# Mutating a nanobody against an Actinoalloteichus single-stranded DNA-binding protein

The target, a single-stranded DNA-binding protein from Actinoalloteichus: MNETTITIMGNLISGVRFRRSPEGVAAASFRLSSTERRYDRDRGHWVNGDRLFVTVRCWRTLAEHTIAVLEKGDPVIVHGRLQTREYAVDGQRRHCTELTASAIGPDLTRCRAAPERHGARASEQQAGGETAAEPVLAVAT

The starting nanobody: DVQLQASGGGSVQAGGSLRLSCVASQNIRNMLSLGWYRQVPGSQRERVALIFRRWIFYAGSVEGRFTISRDNAKNSIYLQMNNLKPEDSAVYYCRAYKGTNYWGQGTQVTVSS

Predicted structure:
Amino acid sequence: MNETTITIMGNLISGVRFRRSPEGVAAASFRLSSTERRYDRDRGHWVNGDRLFVTVRCWRTLAEHTIAVLEKGDPVIVHGRLQTREYAVDGQRRHCTELTASAIGPDLTRCRAAPERHGARASEQQAGGETAAEPVLAVAT
Amino acid sequence: DVQLQASGGGSVQAGGSLRLSCVASQNIRNMLSLGWYRQVPGSQRERVALIFRRWIFYAGSVEGRFTISRDNAKNSIYLQMNNLKPEDSAVYYCRAYKGTNYWGQGTQVTVSS
Repeated sequence: MNETTITIMGNLISGVRFRRSPEGVAAASFRLSSTERRYDRDRGHWVNGDRLFVTVRCWRTLAEHTIAVLEKGDPVIVHGRLQTREYAVDGQRRHCTELTASAIGPDLTRCRAAPERHGARASEQQAGGETAAEPVLAVAT
Repeated sequence: DVQLQASGGGSVQAGGSLRLSCVASQNIRNMLSLGWYRQVPGSQRERVALIFRRWIFYAGSVEGRFTISRDNAKNSIYLQMNNLKPEDSAVYYCRAYKGTNYWGQGTQVTVSS
């Protein structure tokens, strides 16, 4: 009760840090940056607004897929639970905004992805100009 | 333990084409992702093309010119490179990921003006 669930769109600003325990439990984390864009009616164009920085953490299958696919700079949509973690560094309290991800996907408004097709026709279908990218379904996970 | 053998590099004039091949010692159908990366001396290795599940991703600099594909029966991954530019010159590495990264030894591509 009282969990904060968010969806954030942004870019990786770090590489994916990945660990696998001896028991096979995968864990991954990365830094995410989101910059608001807003239309400035007085200037007649879009400008940058406020920024949000979070550490994204994920586990198990999602961590495995994260290290398999994502790199610094990639545009993503992340859905998960937001919290602040506190640390002590040399007796000083520090705060870090962290997002425990339940879903991570590429942001198709900001990157190009195409479905893999078998046979000679795959490139022809993908070269149709307005190719609608099919969502990646994680059914095998 | 997966071994990857990359081949097909060489020298070509700008505007030319090359096809890279990468043969795996094990079944590539079981890999979580398959890709081609490139590295120019003094720079970090960059992702060129990646297959993840049923999706293909390309670097913006090669989109429309390069095509990644695979042949599961031959345990092979390919990179067709068309309309090559001098800035495409690099060592190209194939990658397979399943629990850990497996890298090929690299193949040199040199594109002259």

The site has two main parts. A target helix carrying Glu64, His65, Ile67, Ala68 and Val69 meets all three of the nanobody's binding loops (CDRs), while a target strand from Arg112 to Pro115, followed by Glu116, runs alongside CDR2. Numbering is sequential along each chain and follows no antibody scheme.

The structures here are computed rather than measured, so every effect on binding is a prediction. Each round mutates the working design, the best nanobody so far.

## Round 1: Y97I

Binder Tyr97, in CDR3, hydrogen-bonds to target Glu64 and rests against target Ile67 and Ala68. Isoleucine here is predicted to be damaging. No reliable bound arrangement emerges, possibly because isoleucine has neither the broad ring nor the hydroxyl.

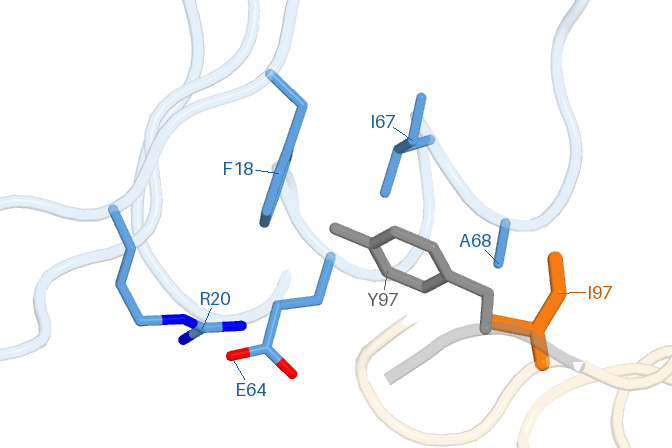
Y97I, with the old side chain in gray, the new one in orange, and target residues including Glu64, Ile67 and Ala68 in blue. Each close-up shows one of several predicted models, with close polar atoms joined by dashes; the text follows the consensus of the predictions, so the two can differ.

## Round 2: I56E

In CDR2, binder Ile56 pairs its backbone with that of target Ala114 and touches target Glu116. The change to glutamate is predicted to be damaging. Both contacts survive, but the nanobody shifts. A likely cause is repulsion between the new negative charge and target Glu116.

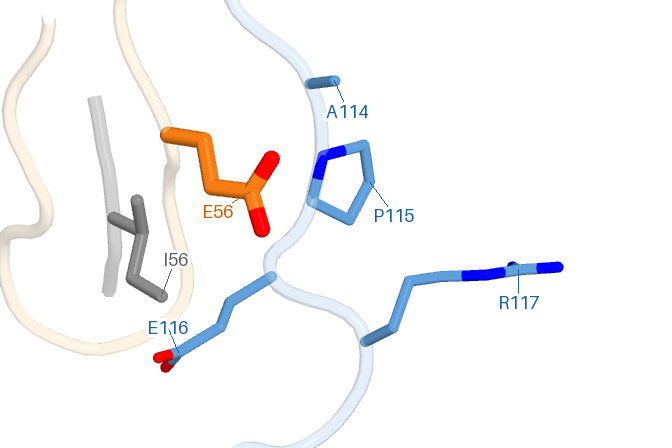
I56E beside target Ala114, Pro115 and Glu116.

## Round 3: W55M

Binder Trp55, also in CDR2, lies across target Ala113, Ala114 and Pro115. Methionine is predicted to be tolerated, with no real gain, so tryptophan stays. The new side chain touches the same residues, suggesting that a flexible nonpolar chain can stand in for the large ring.

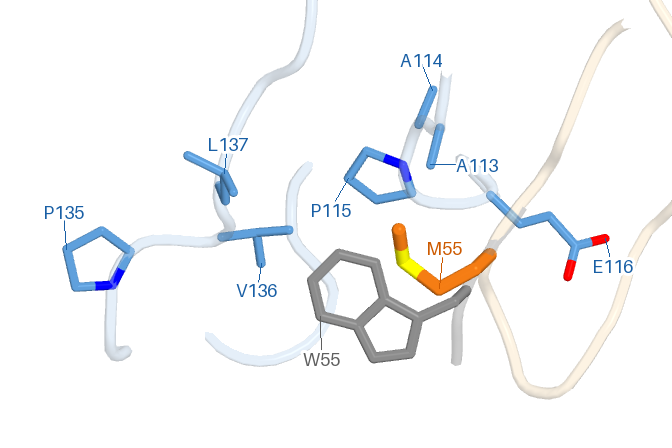
W55M with target Ala113, Ala114 and Pro115.

## Round 4: L32H, F52W, R53H and I56V

Binder Leu32, in CDR1, touches target Glu64, His65 and Ala68. In CDR2, Phe52 covers target His65 and Val69, Arg53 hydrogen-bonds to that histidine, and Ile56 pairs with the target strand.

Together, the mutations are predicted to be severely damaging, and the nanobody has no convincing placement. Reshaping so much of the surface facing the helix may spoil the fit, though no single mutation can be blamed.

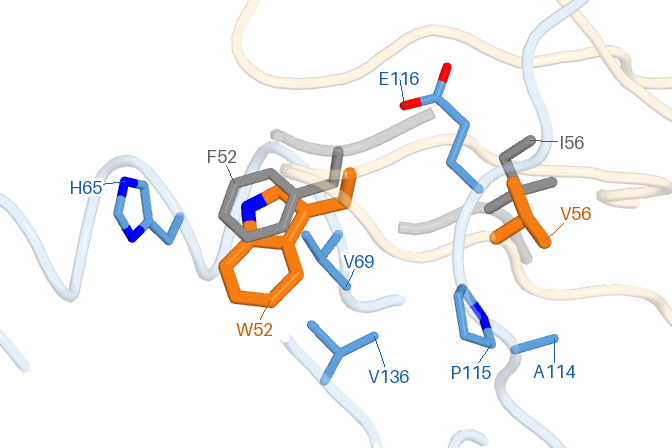
I56V and F52W with target His65, Val69, Ala114 and Glu116.

## Round 5: L32V, L50F, F57L and Y97L

Binder Leu32 and Tyr97 both meet target Glu64 and Ala68. In CDR2, Leu50 touches target Val69, and Phe57 sits against target Pro106 and Ala113.

This set is predicted to be strongly damaging, leaving the bound geometry uncertain. All the new side chains are nonpolar, which suggests that shape matters here as well as hydrophobicity.

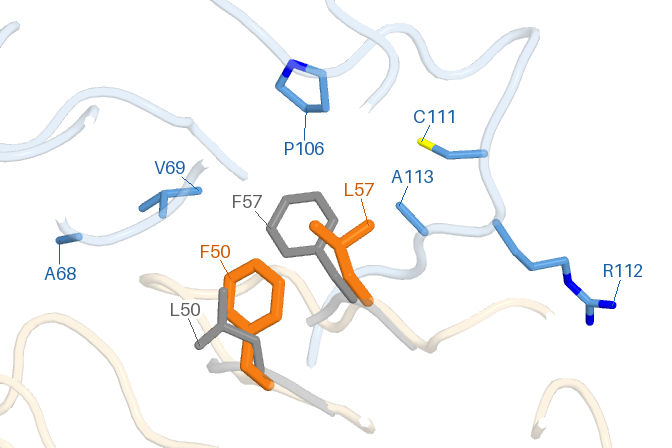
F57L and L50F with target Val69, Pro106 and Ala113.

## Round 6: Y97P

Proline replaces the binder tyrosine that contacts target Glu64, Ile67 and Ala68. The effect is predicted to be damaging, and no dependable complex results. Losing the ring and hydroxyl is a plausible cause, and proline may also distort the CDR3 backbone.

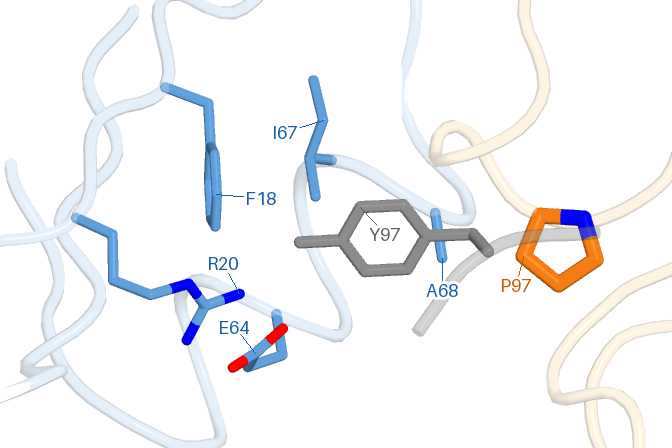
Y97P near target Glu64, Ile67 and Ala68.

## Round 7: S33F and L50V

Binder Ser33, in CDR1, sits against target Ala68 and hydrogen-bonds to its backbone, while binder Leu50 touches target Val69. The pair of mutations is predicted to be highly damaging, with no clear docking position. Phenylalanine may be too large for serine's space, or valine too short to reach the helix.

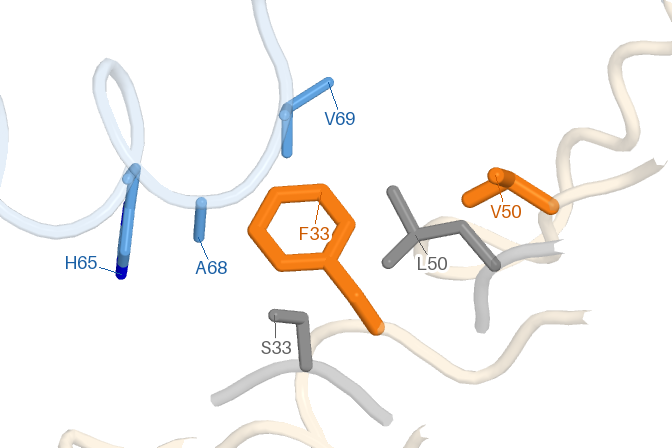
S33F and L50V with target His65, Ala68 and Val69.

## Round 8: I56L and N101D

Binder Ile56 contacts target Ala114 and Glu116, whereas Asn101 in CDR3 has no consistent partner on the target. The mutations are predicted to be tolerated but bring no improvement, and neither is kept.

Leu56 preserves the old contacts, and Asp101 stays unengaged. Elsewhere, CDR3 loses the hydrogen bonds from Arg95 to target Ile67, Tyr97 to target Glu64, and Gly99 to target Arg20. The contacts do not explain why this costs so little.

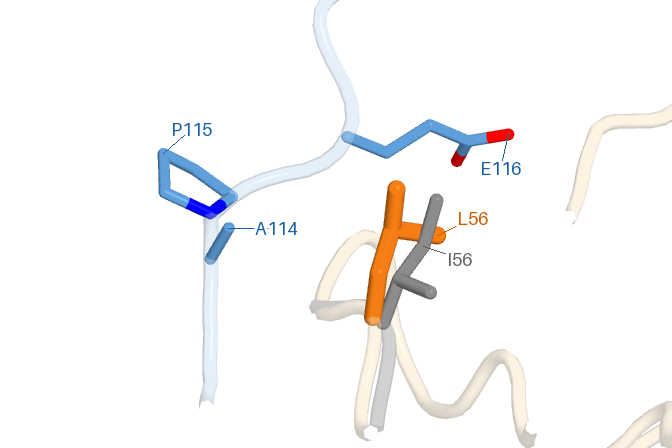
I56L beside target Ala114, Pro115 and Glu116.

## Round 9: L32I

Binder Leu32 lies against target Glu64, His65 and Ala68. Its isomer isoleucine is predicted to be advantageous, and L32I joins the working design.

Ile32 touches only target Ala68, so added contact does not account for the gain. Branching closer to the backbone may help CDR1 hold a suitable shape.

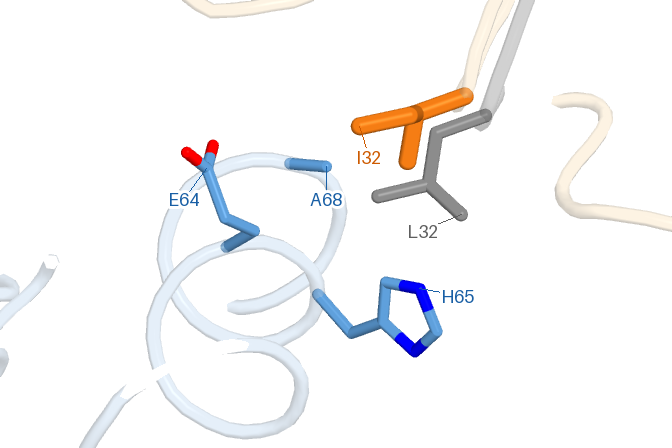
L32I with target Glu64, His65 and Ala68.

## Round 10: L50Y, F57M, R95Y and G99Y

Binder Leu50 touches target Val69, and binder Phe57 touches target Pro106 and Ala113. In CDR3, Arg95 hydrogen-bonds to the backbone of target Ala68, and the backbone of Gly99 to target Arg20.

The combination is predicted to be severely damaging, and the nanobody cannot be placed reliably. The tyrosines may crowd the interface, or the arginine's hydrogen bond may be missed.

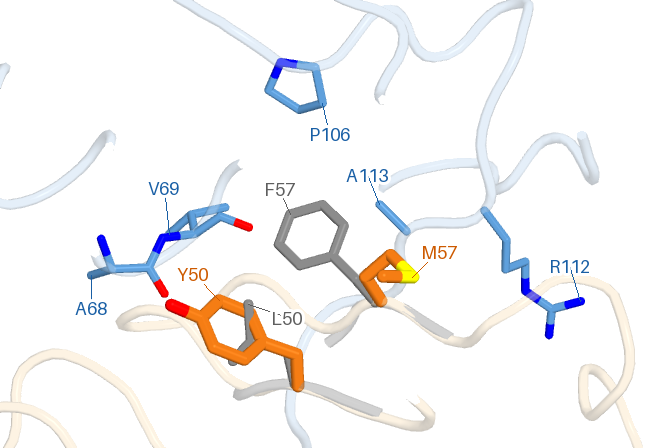
F57M and L50Y, overlaid on the earlier design's pose, with target Val69, Pro106 and Ala113.

## Round 11: Y97L

Binder Tyr97, still bonded to target Glu64 and resting on target Ile67 and Ala68, becomes leucine. This is predicted to be strongly damaging, with no well-defined complex. Since the hydrogen bond disappears at little cost in round 8, the flat ring may be the greater loss.

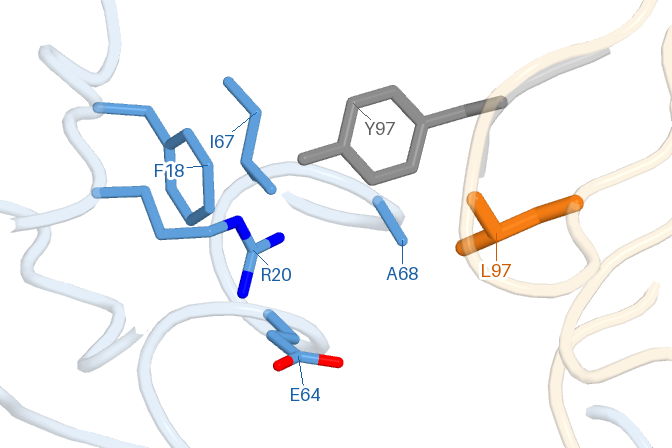
Y97L near target Glu64, Ile67 and Ala68.

## Round 12: S33R and Y58R

Binder Ser33 nestles against target Ala68, while Tyr58 in CDR2 only grazes target Arg112. Arginine at both positions is predicted to be highly damaging, and the binding mode is unresolved. Position 33 may lack room for a long side chain, and binder Arg58 could repel target Arg112.

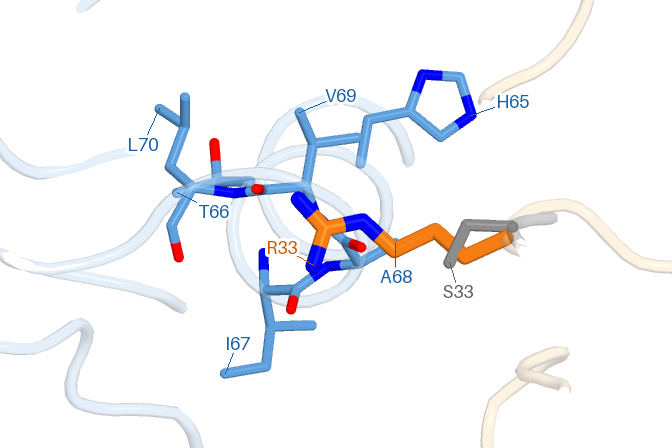
S33R, overlaid on the earlier design's pose, with target residues His65 through Leu70.

## Round 13: F52Y, W55L, I56L and F57M

These mutations all fall in the binder's CDR2. Phe52 covers target His65 and Val69, Trp55 now touches target Ala114 and Pro115, Ile56 contacts target Ala114 and Glu116, and Phe57 meets target Pro106 and Ala113. The set is predicted to be advantageous, and all four are carried forward.

The nanobody shifts, and its Tyr52 keeps the ring's contacts while adding a hydrogen bond to target His65. Leu55 touches target Ala113, Leu56 retains isoleucine's contacts, and Met57 touches target Pro106. The unchanged binder Tyr58 gains a backbone-to-backbone hydrogen bond with target Arg112. Slimmer side chains may let the strands pair further, and the new hydroxyl may help, but their contributions cannot be separated.

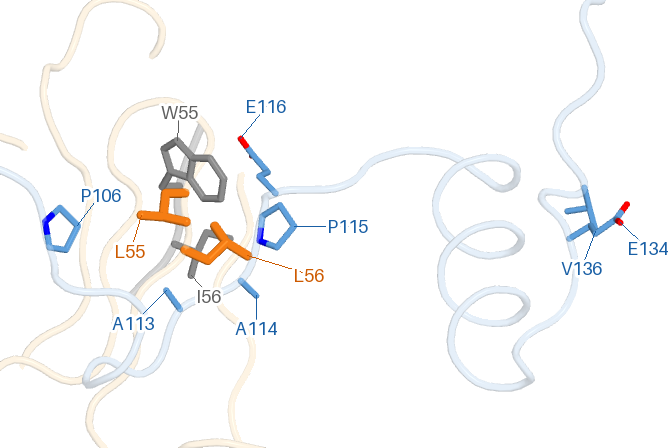
W55L and I56L with target Pro106 and Ala113 through Glu116.

## Round 14: Y97D

Aspartate replaces binder Tyr97, which still contacts target Glu64, Ile67 and Ala68. The mutation is predicted to be severely damaging and yields no trustworthy placement. Removing the ring probably costs packing, and a negative charge near target Glu64 may add to the harm.

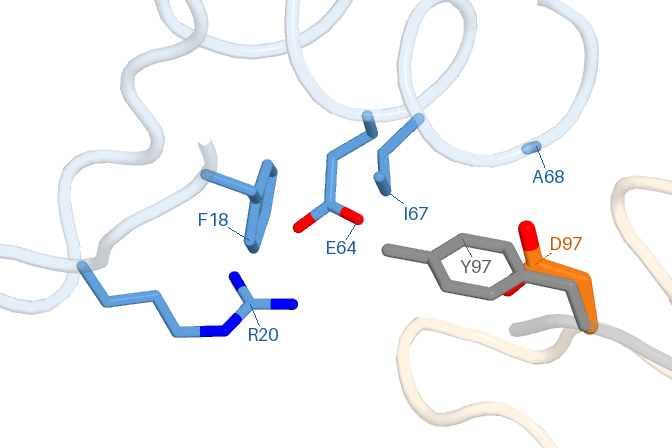
Y97D, overlaid on the earlier design's pose, with target Glu64, Ile67 and Ala68.

## Round 15: S33A and L34M

Binder Ser33 touches target Ala68 and hydrogen-bonds to its backbone, while its CDR1 neighbor Leu34 makes no lasting target contact. Changing both is predicted to be advantageous, and the pair enters the working design.

Ala33 gives up the hydrogen bond but stays against target Ala68, and Met34 has no regular target partner. A small nonpolar group may suit this close approach, or methionine may adjust the nanobody's internal packing. Either could be responsible.

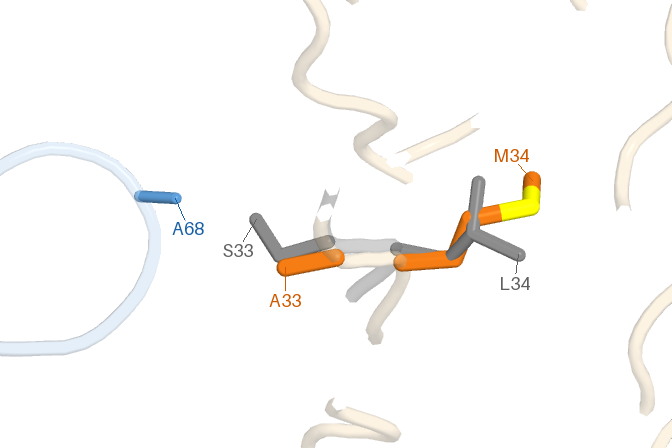
S33A and L34M with target Ala68.

## Round 16: L56V, Y58H, Y97T and G99A

Binder Leu56 and Tyr58 pair with the backbone of target Ala114 and Arg112, respectively. Binder Tyr97 rests on the target helix, and binder Gly99 hydrogen-bonds to target Arg20.

These mutations are predicted to be strongly damaging, with no credible bound arrangement. Losing the ring at position 97 would fit earlier rounds, although the other changes may contribute.

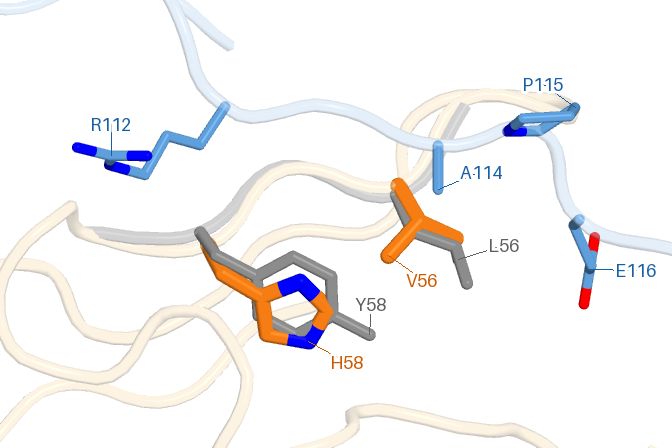
L56V and Y58H, overlaid on the earlier design's pose, with target Arg112, Ala114 and Glu116.

## The resulting design: L32I, S33A, L34M, F52Y, W55L, I56L and F57M

The best design overall comes from round 15: DVQLQASGGGSVQAGGSLRLSCVASQNIRNMIAMGWYRQVPGSQRERVALIYRRLLMYAGSVEGRFTISRDNAKNSIYLQMNNLKPEDSAVYYCRAYKGTNYWGQGTQVTVSS

It is predicted to be far better than the starting nanobody, with moderate confidence in its modeled interface.

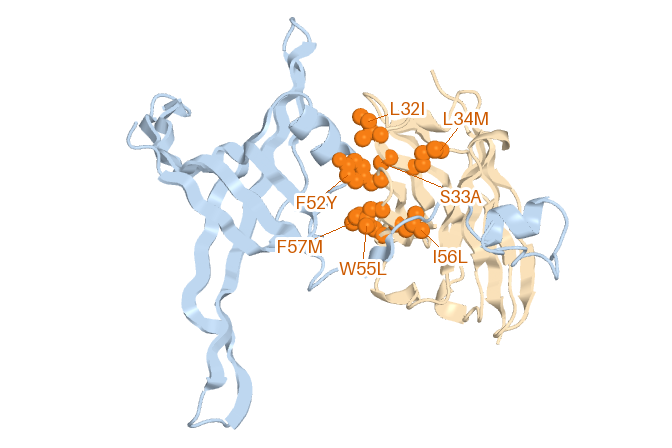
The whole final complex, with the target in pale blue, the binder in pale orange, and side chains that differ from the start as orange spheres.

## What this target wants from a binder

At the target helix, the predictions favor keeping binder Tyr97, where isoleucine, proline, leucine and aspartate each do harm. They also favor isoleucine at binder position 32, the only gain traced to a single mutation. A small residue at 33 and tyrosine at 52, facing target Ala68 and His65 respectively, have support only from combinations.

Along the target strand, the predictions favor backbone pairing through binder positions 54, 56 and 58, with medium-sized nonpolar side chains at 55 through 57. The best model also retains binder Leu50 against target Val69, and polar links from binder Tyr37, Arg47, Arg53, Arg70, Arg95 and Gly99 to target Glu71, Asp74, His65, Glu116, the helix backbone and Arg20, respectively. None of these retained residues is tested alone.

The predictions argue against a negative charge at binder position 56, next to target Glu116. Bulky residues at binder position 33 and replacements for Leu50 also look risky, since every combination containing one is predicted to be strongly damaging.